# Nanobody substitutions against a spore cortex-lytic protein

A glutamate sits beside a patch of greasy side chains on the strands of our target, a spore cortex-lytic protein from Bacillota. The binder facing it is a nanobody. Every structure here is a computer model, and every effect on binding is predicted from those models rather than measured.

Target sequence: MAQTGSLIVRVFASRAQLPIQGATVLVAQRDDQGRYQLLSALITDESGLAGPVSLPAPDVALSQNPGSPLPFSSYSLVVEHPGYQVAIFQDLQIFSGVETTQSVPLMPLSIPESDSPRQQITQVTPQPL

Starting nanobody: QVQLQESGGGLVQAGGSLRLSCTTSGFTFRNVGSSWFRQAPGEEREFVGEIDDRSGSTRYADSVKGRFTISRDNAKNTFYLQMNSLKTEDTAVYYCARRWVSYSGGSYLELPFPWGQGTQVTVSS

Structure prediction before any mutation:
């Protein structure tokens, strides 16, 4: 049986703490050449939730041996909604048989301010097609 | 998961026409670039053309300019490659490609969709 963990993403406006319906949630993974490949694309519901989505993860039995690979797989999230900065999360860990909920507060764009086009970036690496 | 499916390939005589389709399963997004590539046996994958889903702007490789047209049907989540005046050198497996793109704060971000299996186009003389 293939080994997977599941992911739920909860998206909300950081100021008002209100759920954001219709936000785009992109799940990506880095390949052997360091390029990101899009794996899943989800839209948040009226409660600001997207998922659950099943993602590959190592068998838990492998993590019990000395020298074994890590007991998780790493994924990245990109979350977007009009009027908000793009939120990027790197190195999200997914464990086999575990449901992970990732909370994503979105920061609004400031229309009259010099910081309006700024992204909410944590260790972003842009990739050309 | 996000998947691309190409269809509409086949055998056609030189000078003929063919229309390829690319359908995306799952969600449709704004800020998506859609493009076509092709690959002949023993060669690298070659850019054919692209369309910006939001603006409708297109561009094409010089080898197909004036003969090929990319169009979209957002209601059906489908993109097309209309190929006219086909030549034997157009023989290849054709792949659609899509990518999510963002232009924010002077930064360019894109995430490519996984490749589909492609559709074979064979142009006979």

Numbering is sequential along each chain, without an antibody scheme. Initially, the binder's CDR1 loop rests F27 and F29 on target A41 and I43, while N31 hydrogen-bonds to that glutamate, target E80. The CDR3 loop covers the greasy patch around target L26, L38 and V78. Each design modifies the template, meaning the best sequence so far.

## P112E

Problem: Binder P112 makes a backbone hydrogen bond with target L38. What does glutamate do here?

Solution: Predicted binding is greatly improved, and this design becomes the template. E112 keeps that bond and adds a backbone bond to target Y36, a salt bridge to R35 and a hydrogen bond to Q37. Proline lacks a backbone NH, so replacing it probably allows fuller pairing with the target strand.

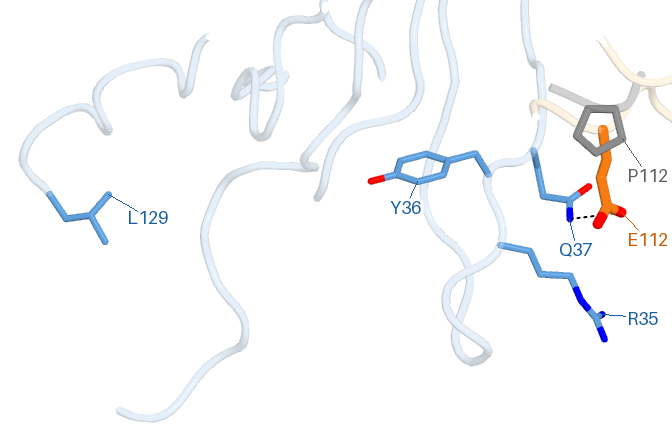
P112E near target R35, Y36 and Q37, with the old side chain gray, the new one orange and target residues blue. Here and below, any dashes link polar atoms that lie close in one sampled model; the description keeps to bonds found in a majority of the models.

## R30F/E110L

Problem: Binder R30 forms a salt bridge with target E80, while E110 grazes target Y36. What if both turn hydrophobic?

Solution: This design is expected to be a much weaker binder and is dropped. F30 finds no lasting contact, and L110 still only grazes. Losing the salt bridge is a plausible cause, though either substitution could contribute.

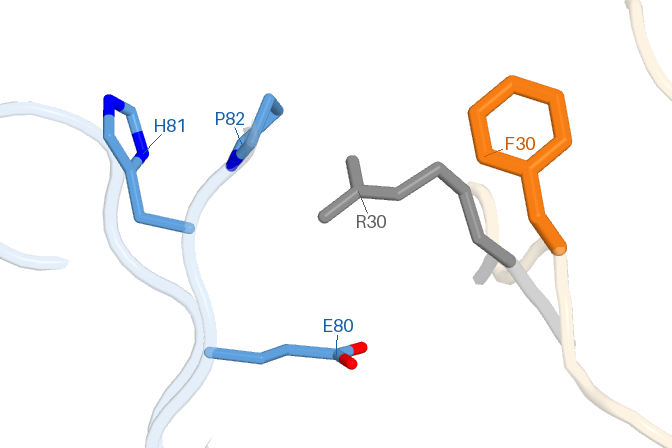
R30F beside target E80, H81 and P82.

## L111I

Problem: Binder L111 nestles against target L26, A28, Y36 and L38. Does moving its branch point matter?

Solution: Isoleucine outperforms leucine in silico and joins the template. It trades target L26 for V78 and keeps the other partners, perhaps fitting this hydrophobic patch more snugly.

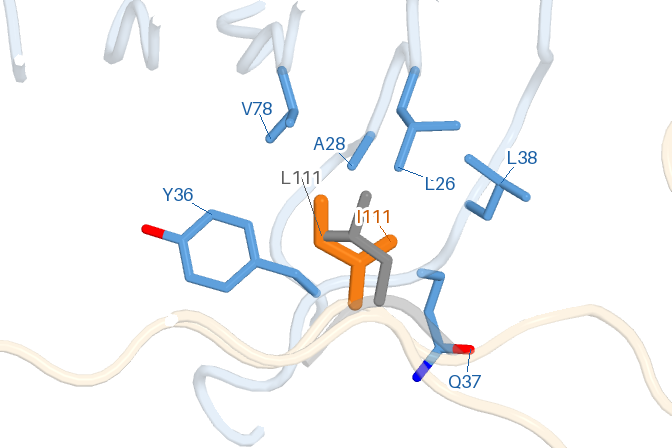
L111I among target L26, A28, Y36, L38 and V78.

## E112A

Problem: Binder E112 reaches target R35 and Q37 through its side chain, and Y36 and L38 through its backbone. How does alanine compare?

Solution: Predicted binding is reduced, so E112 stays. The backbone bonds survive but the other links vanish, suggesting that the side chain contributes too.

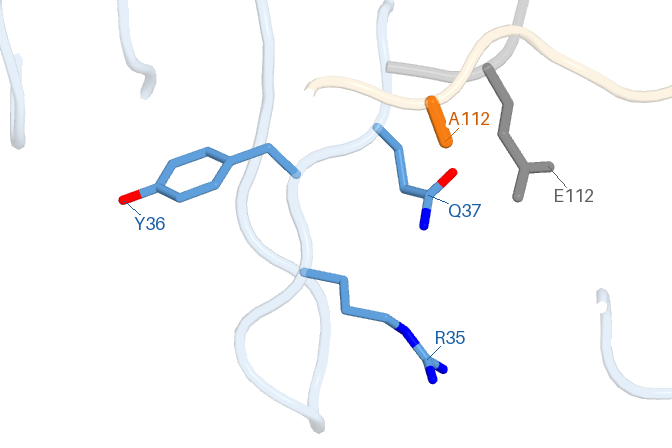
E112A next to target R35, Y36 and Q37.

## F27V

Problem: Binder F27 lies across target A41, L42 and I43. What happens with the smaller valine?

Solution: Predicted binding is essentially unchanged, and the template keeps F27. Valine still reaches target A41 and I43, which may be all the packing needed here.

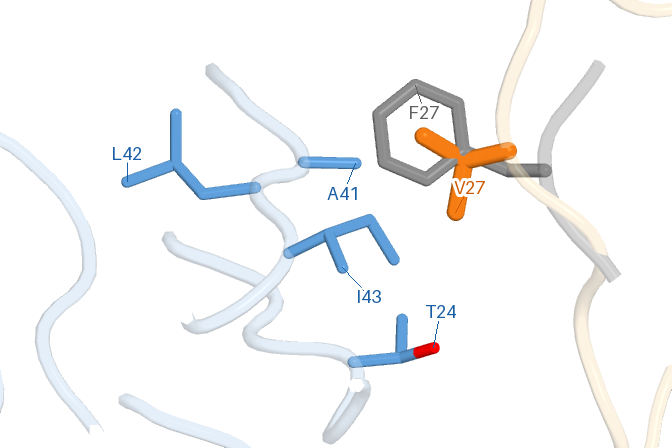
F27V with target T24, A41, L42 and I43.

## F29L/E112D

Problem: Binder F29 touches target L26 and A41, while E112 bonds along the target strand from R35 to L38. What if both shrink?

Solution: The design performs about like the template in silico and is not adopted. The nanobody repositions, with L29 meeting target T24 and D112 merely brushing Y36. The contacts do not explain why losing the strand bonds costs so little.

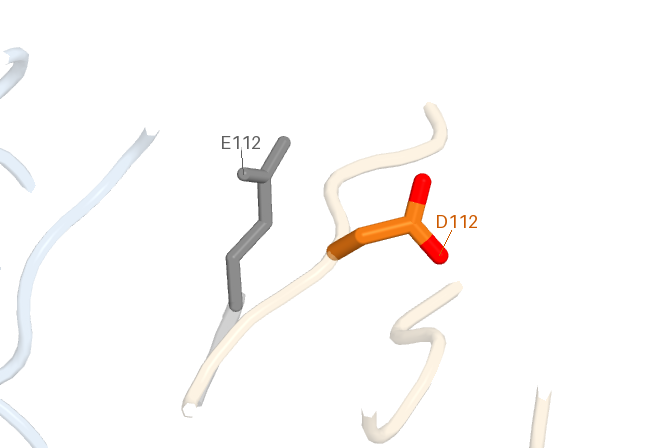
E112D, with the old binder overlaid on the new pose.

## G33I/S102G

Problem: Binder G33, in CDR1, has no stable target contact, and S102, in CDR3, hydrogen-bonds to target Q119. What comes of enlarging one and trimming the other?

Solution: The pair is expected to help, and both enter the template. Neither new residue holds the target, but the nanobody settles differently: T28 gains a backbone hydrogen bond to target T24, and R30 leans on target E80 and forms a salt bridge with target E113. The benefit seems indirect and cannot be assigned to either substitution alone.

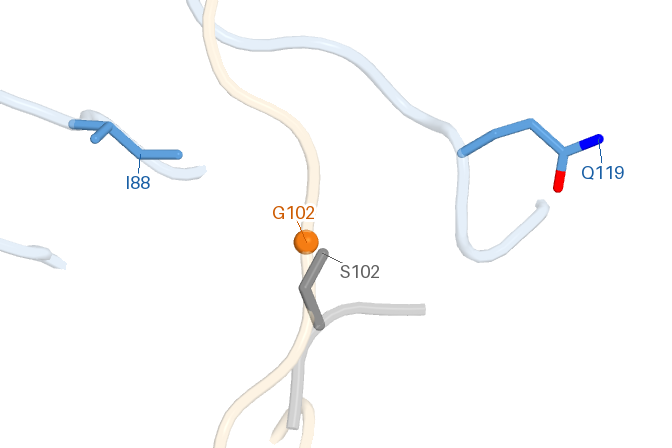
S102G near target I88 and Q119.

## E110T

Problem: Binder E110 only skims target Y36. Does uncharged threonine make a difference?

Solution: Predicted binding is about the same, so E110 remains. Threonine's contact is just as faint, consistent with a peripheral position.

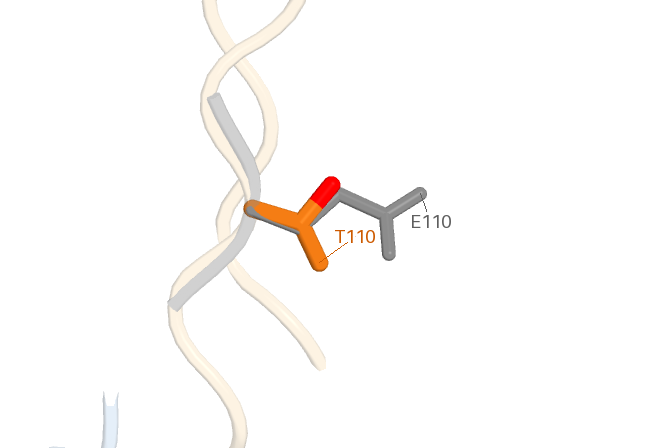
E110T, with no target residue near enough to draw.

## R30F/N31G

Problem: Binder R30 touches target E80 and P82 and pairs with target E113, while N31 hydrogen-bonds to E80. How do phenylalanine and glycine fare?

Solution: The design underperforms in silico and is set aside. In a shifted pose, F30 retains the packing and a backbone bond to target E80, but the salt bridge and N31's bond disappear. Either polar loss could be responsible.

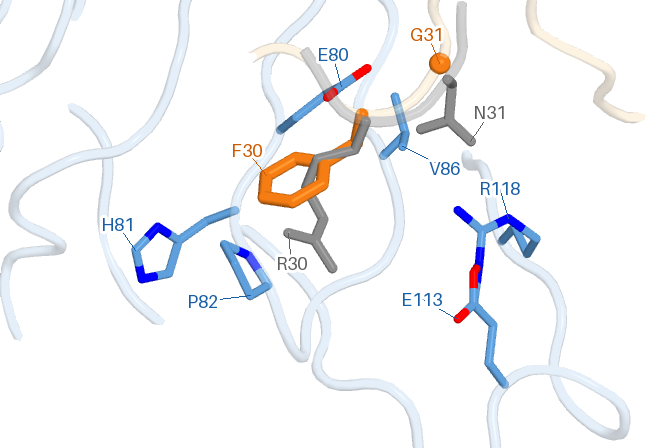
R30F/N31G around target E80, P82, E113 and R118.

## R30S/L109G

Problem: Binder R30 engages target E80, P82 and E113, and L109 sits against target Y36 and I88. What follows from shortening both?

Solution: These substitutions are expected to hurt, and the template stands. The nanobody shifts, S30 keeps only the backbone bond to target E80, and G109 loses steady contact. Lost packing and charge pairing are likely reasons, though the two substitutions cannot be separated.

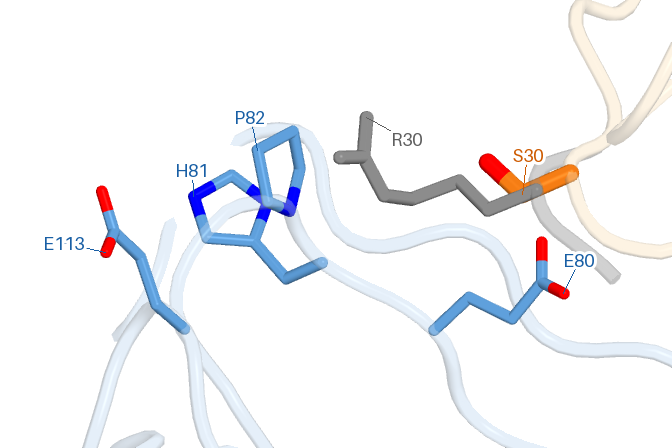
R30S alongside target E80, H81, P82 and E113.

## E112Q

Problem: Binder E112 pairs its charge with target R35. What does a neutral side chain of similar size do?

Solution: Predicted binding barely moves, and E112 is retained. Glutamine preserves the backbone bonds and rests on target Q37, so the salt bridge appears dispensable.

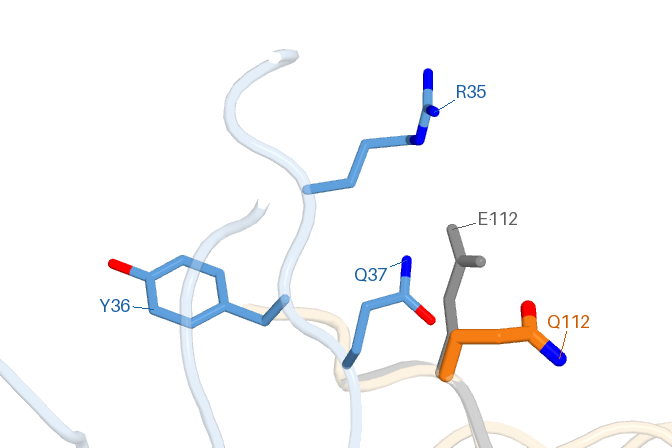
E112Q by target R35, Y36 and Q37.

## D52H

Problem: Binder D52, in CDR2, makes no consistent target contact. Does histidine change the picture?

Solution: The substitution is expected neither to help nor to hurt, and is not carried forward. H52 also stays unengaged, which probably explains the tolerance.

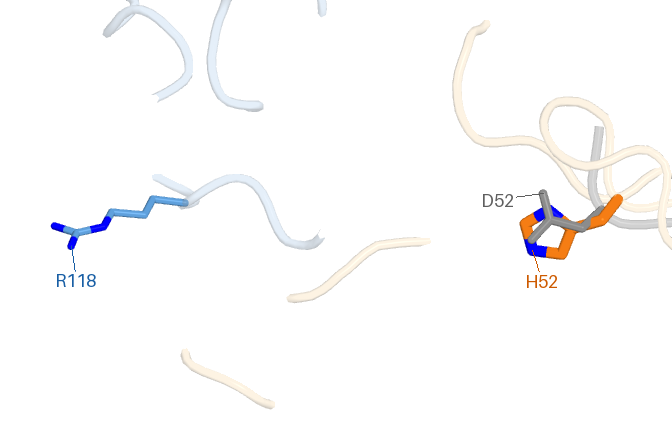
D52H with target R118.

## S104D

Problem: Binder S104 touches target I88. What is the effect of a negative charge here?

Solution: Predicted binding is roughly unchanged, so S104 stays. Aspartate keeps that contact and hydrogen-bonds to target Q90. The cost of stripping water from the charge may offset the new bond.

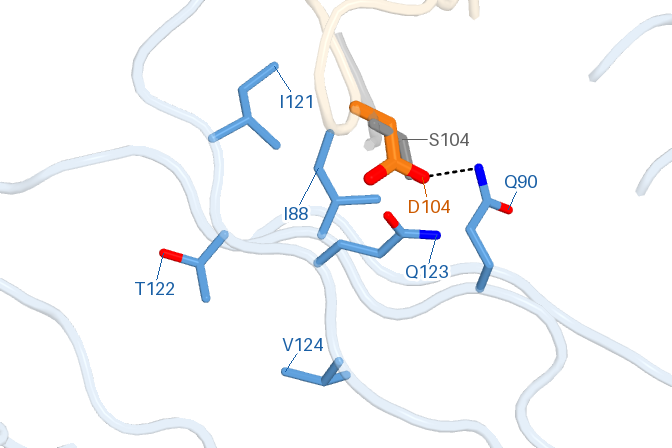
S104D near target I88, Q90 and I121.

## R30Q

Problem: Binder R30 lies against target E80 and P82 and forms a salt bridge with target E113. How does glutamine compare?

Solution: The two come out about level in silico, and the template keeps arginine. Q30 maintains the packing and backbone bond, reaching target E113 through a hydrogen bond instead. Length and polarity may matter more than charge.

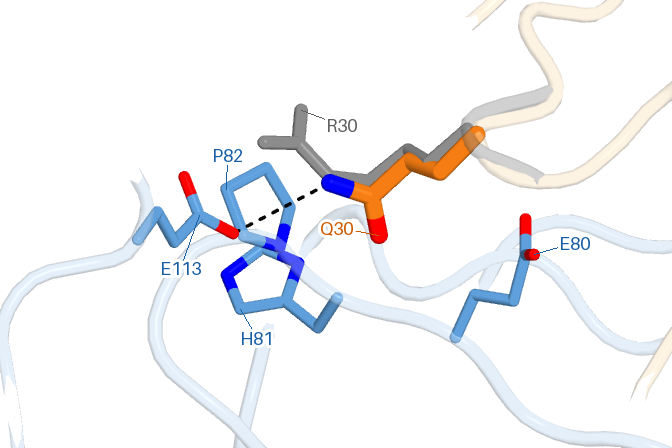
R30Q facing target E80, P82 and E113.

## D52N/Y103R

Problem: Binder D52 has no regular target partner, while Y103 leans on target I121. What happens when the pair becomes more positive?

Solution: Predicted binding is little changed, and neither substitution is kept. N52 remains unengaged, R103 makes a backbone hydrogen bond to target Q119, and binder S104 moves from target I88 to I121. These exchanges may cancel out.

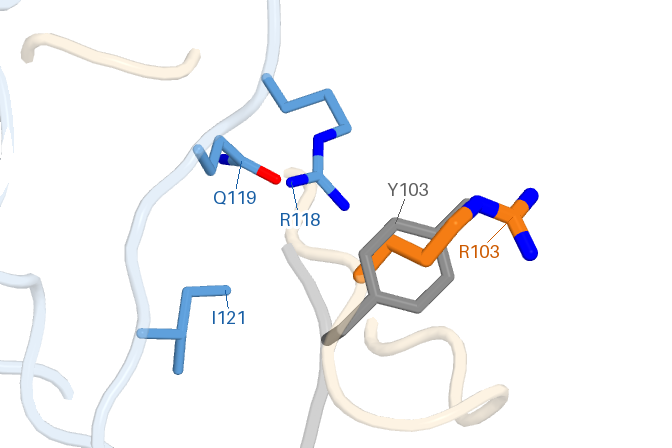
Y103R beside target R118, Q119 and I121.

## E112W

Problem: The side chain of binder E112 bonds with target R35 and Q37. What does bulky tryptophan do instead?

Solution: This design is expected to bind about as well as the template, which stays as it is. W112 keeps only the backbone bonds to target Y36 and L38. Alanine keeps those too yet underperforms in silico, a difference the contacts leave unexplained.

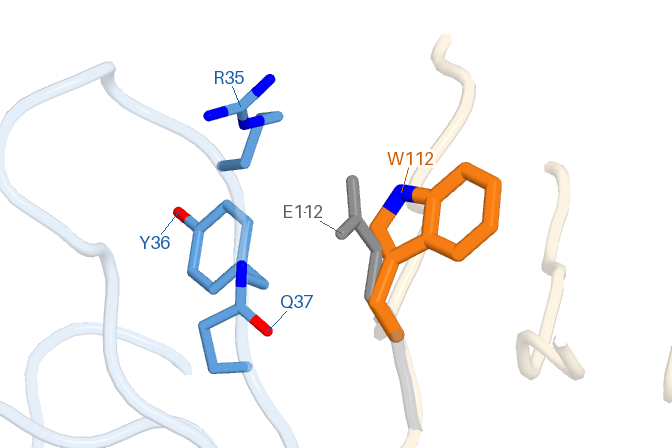
E112W against target R35, Y36 and Q37.

## What this target wants

The best design combines G33I/S102G/L111I/P112E and is expected to be a much stronger binder than the starting nanobody.

Final nanobody: QVQLQESGGGLVQAGGSLRLSCTTSGFTFRNVISSWFRQAPGEEREFVGEIDDRSGSTRYADSVKGRFTISRDNAKNTFYLQMNSLKTEDTAVYYCARRWVGYSGGSYLEIEFPWGQGTQVTVSS

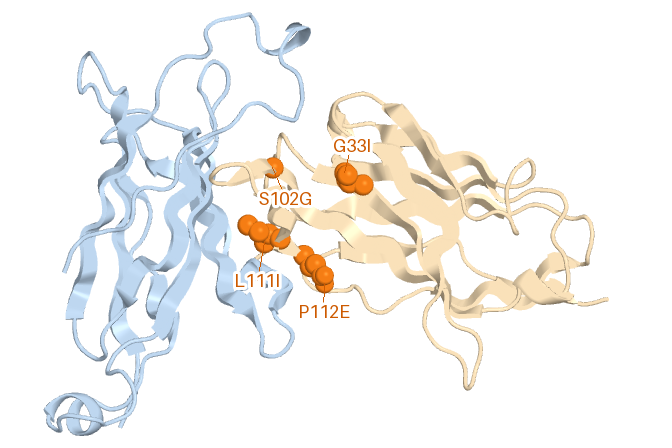
The final complex, with the target pale blue, the binder pale orange and the side chains of G33I/S102G/L111I/P112E as orange spheres.

The predictions favor hydrophobic CDR3 side chains over the target's strands. Binder W100, L109, I111 and F113 together cover target L26, A28, Y36, L38, V78, V86 and I88, with isoleucine preferred to leucine at 111. At binder position 112, they favor a residue that can pair its backbone with target Y36 and L38. Glutamate, glutamine and tryptophan do about equally well there, while proline and alanine are best avoided.

In CDR1, the models favor a long polar side chain at 30, arginine or glutamine, reaching target E113 while binder N31 bonds to target E80. Designs with phenylalanine or serine at 30 underperform in silico, although each carries a second substitution. Binder positions 27 and 29 supply hydrophobic packing, and valine suffices at 27. G33I/S102G is favored as a pair, possibly for how it seats the nanobody, whereas the single substitutions at binder positions 52, 104 and 110 leave predicted binding about where it is.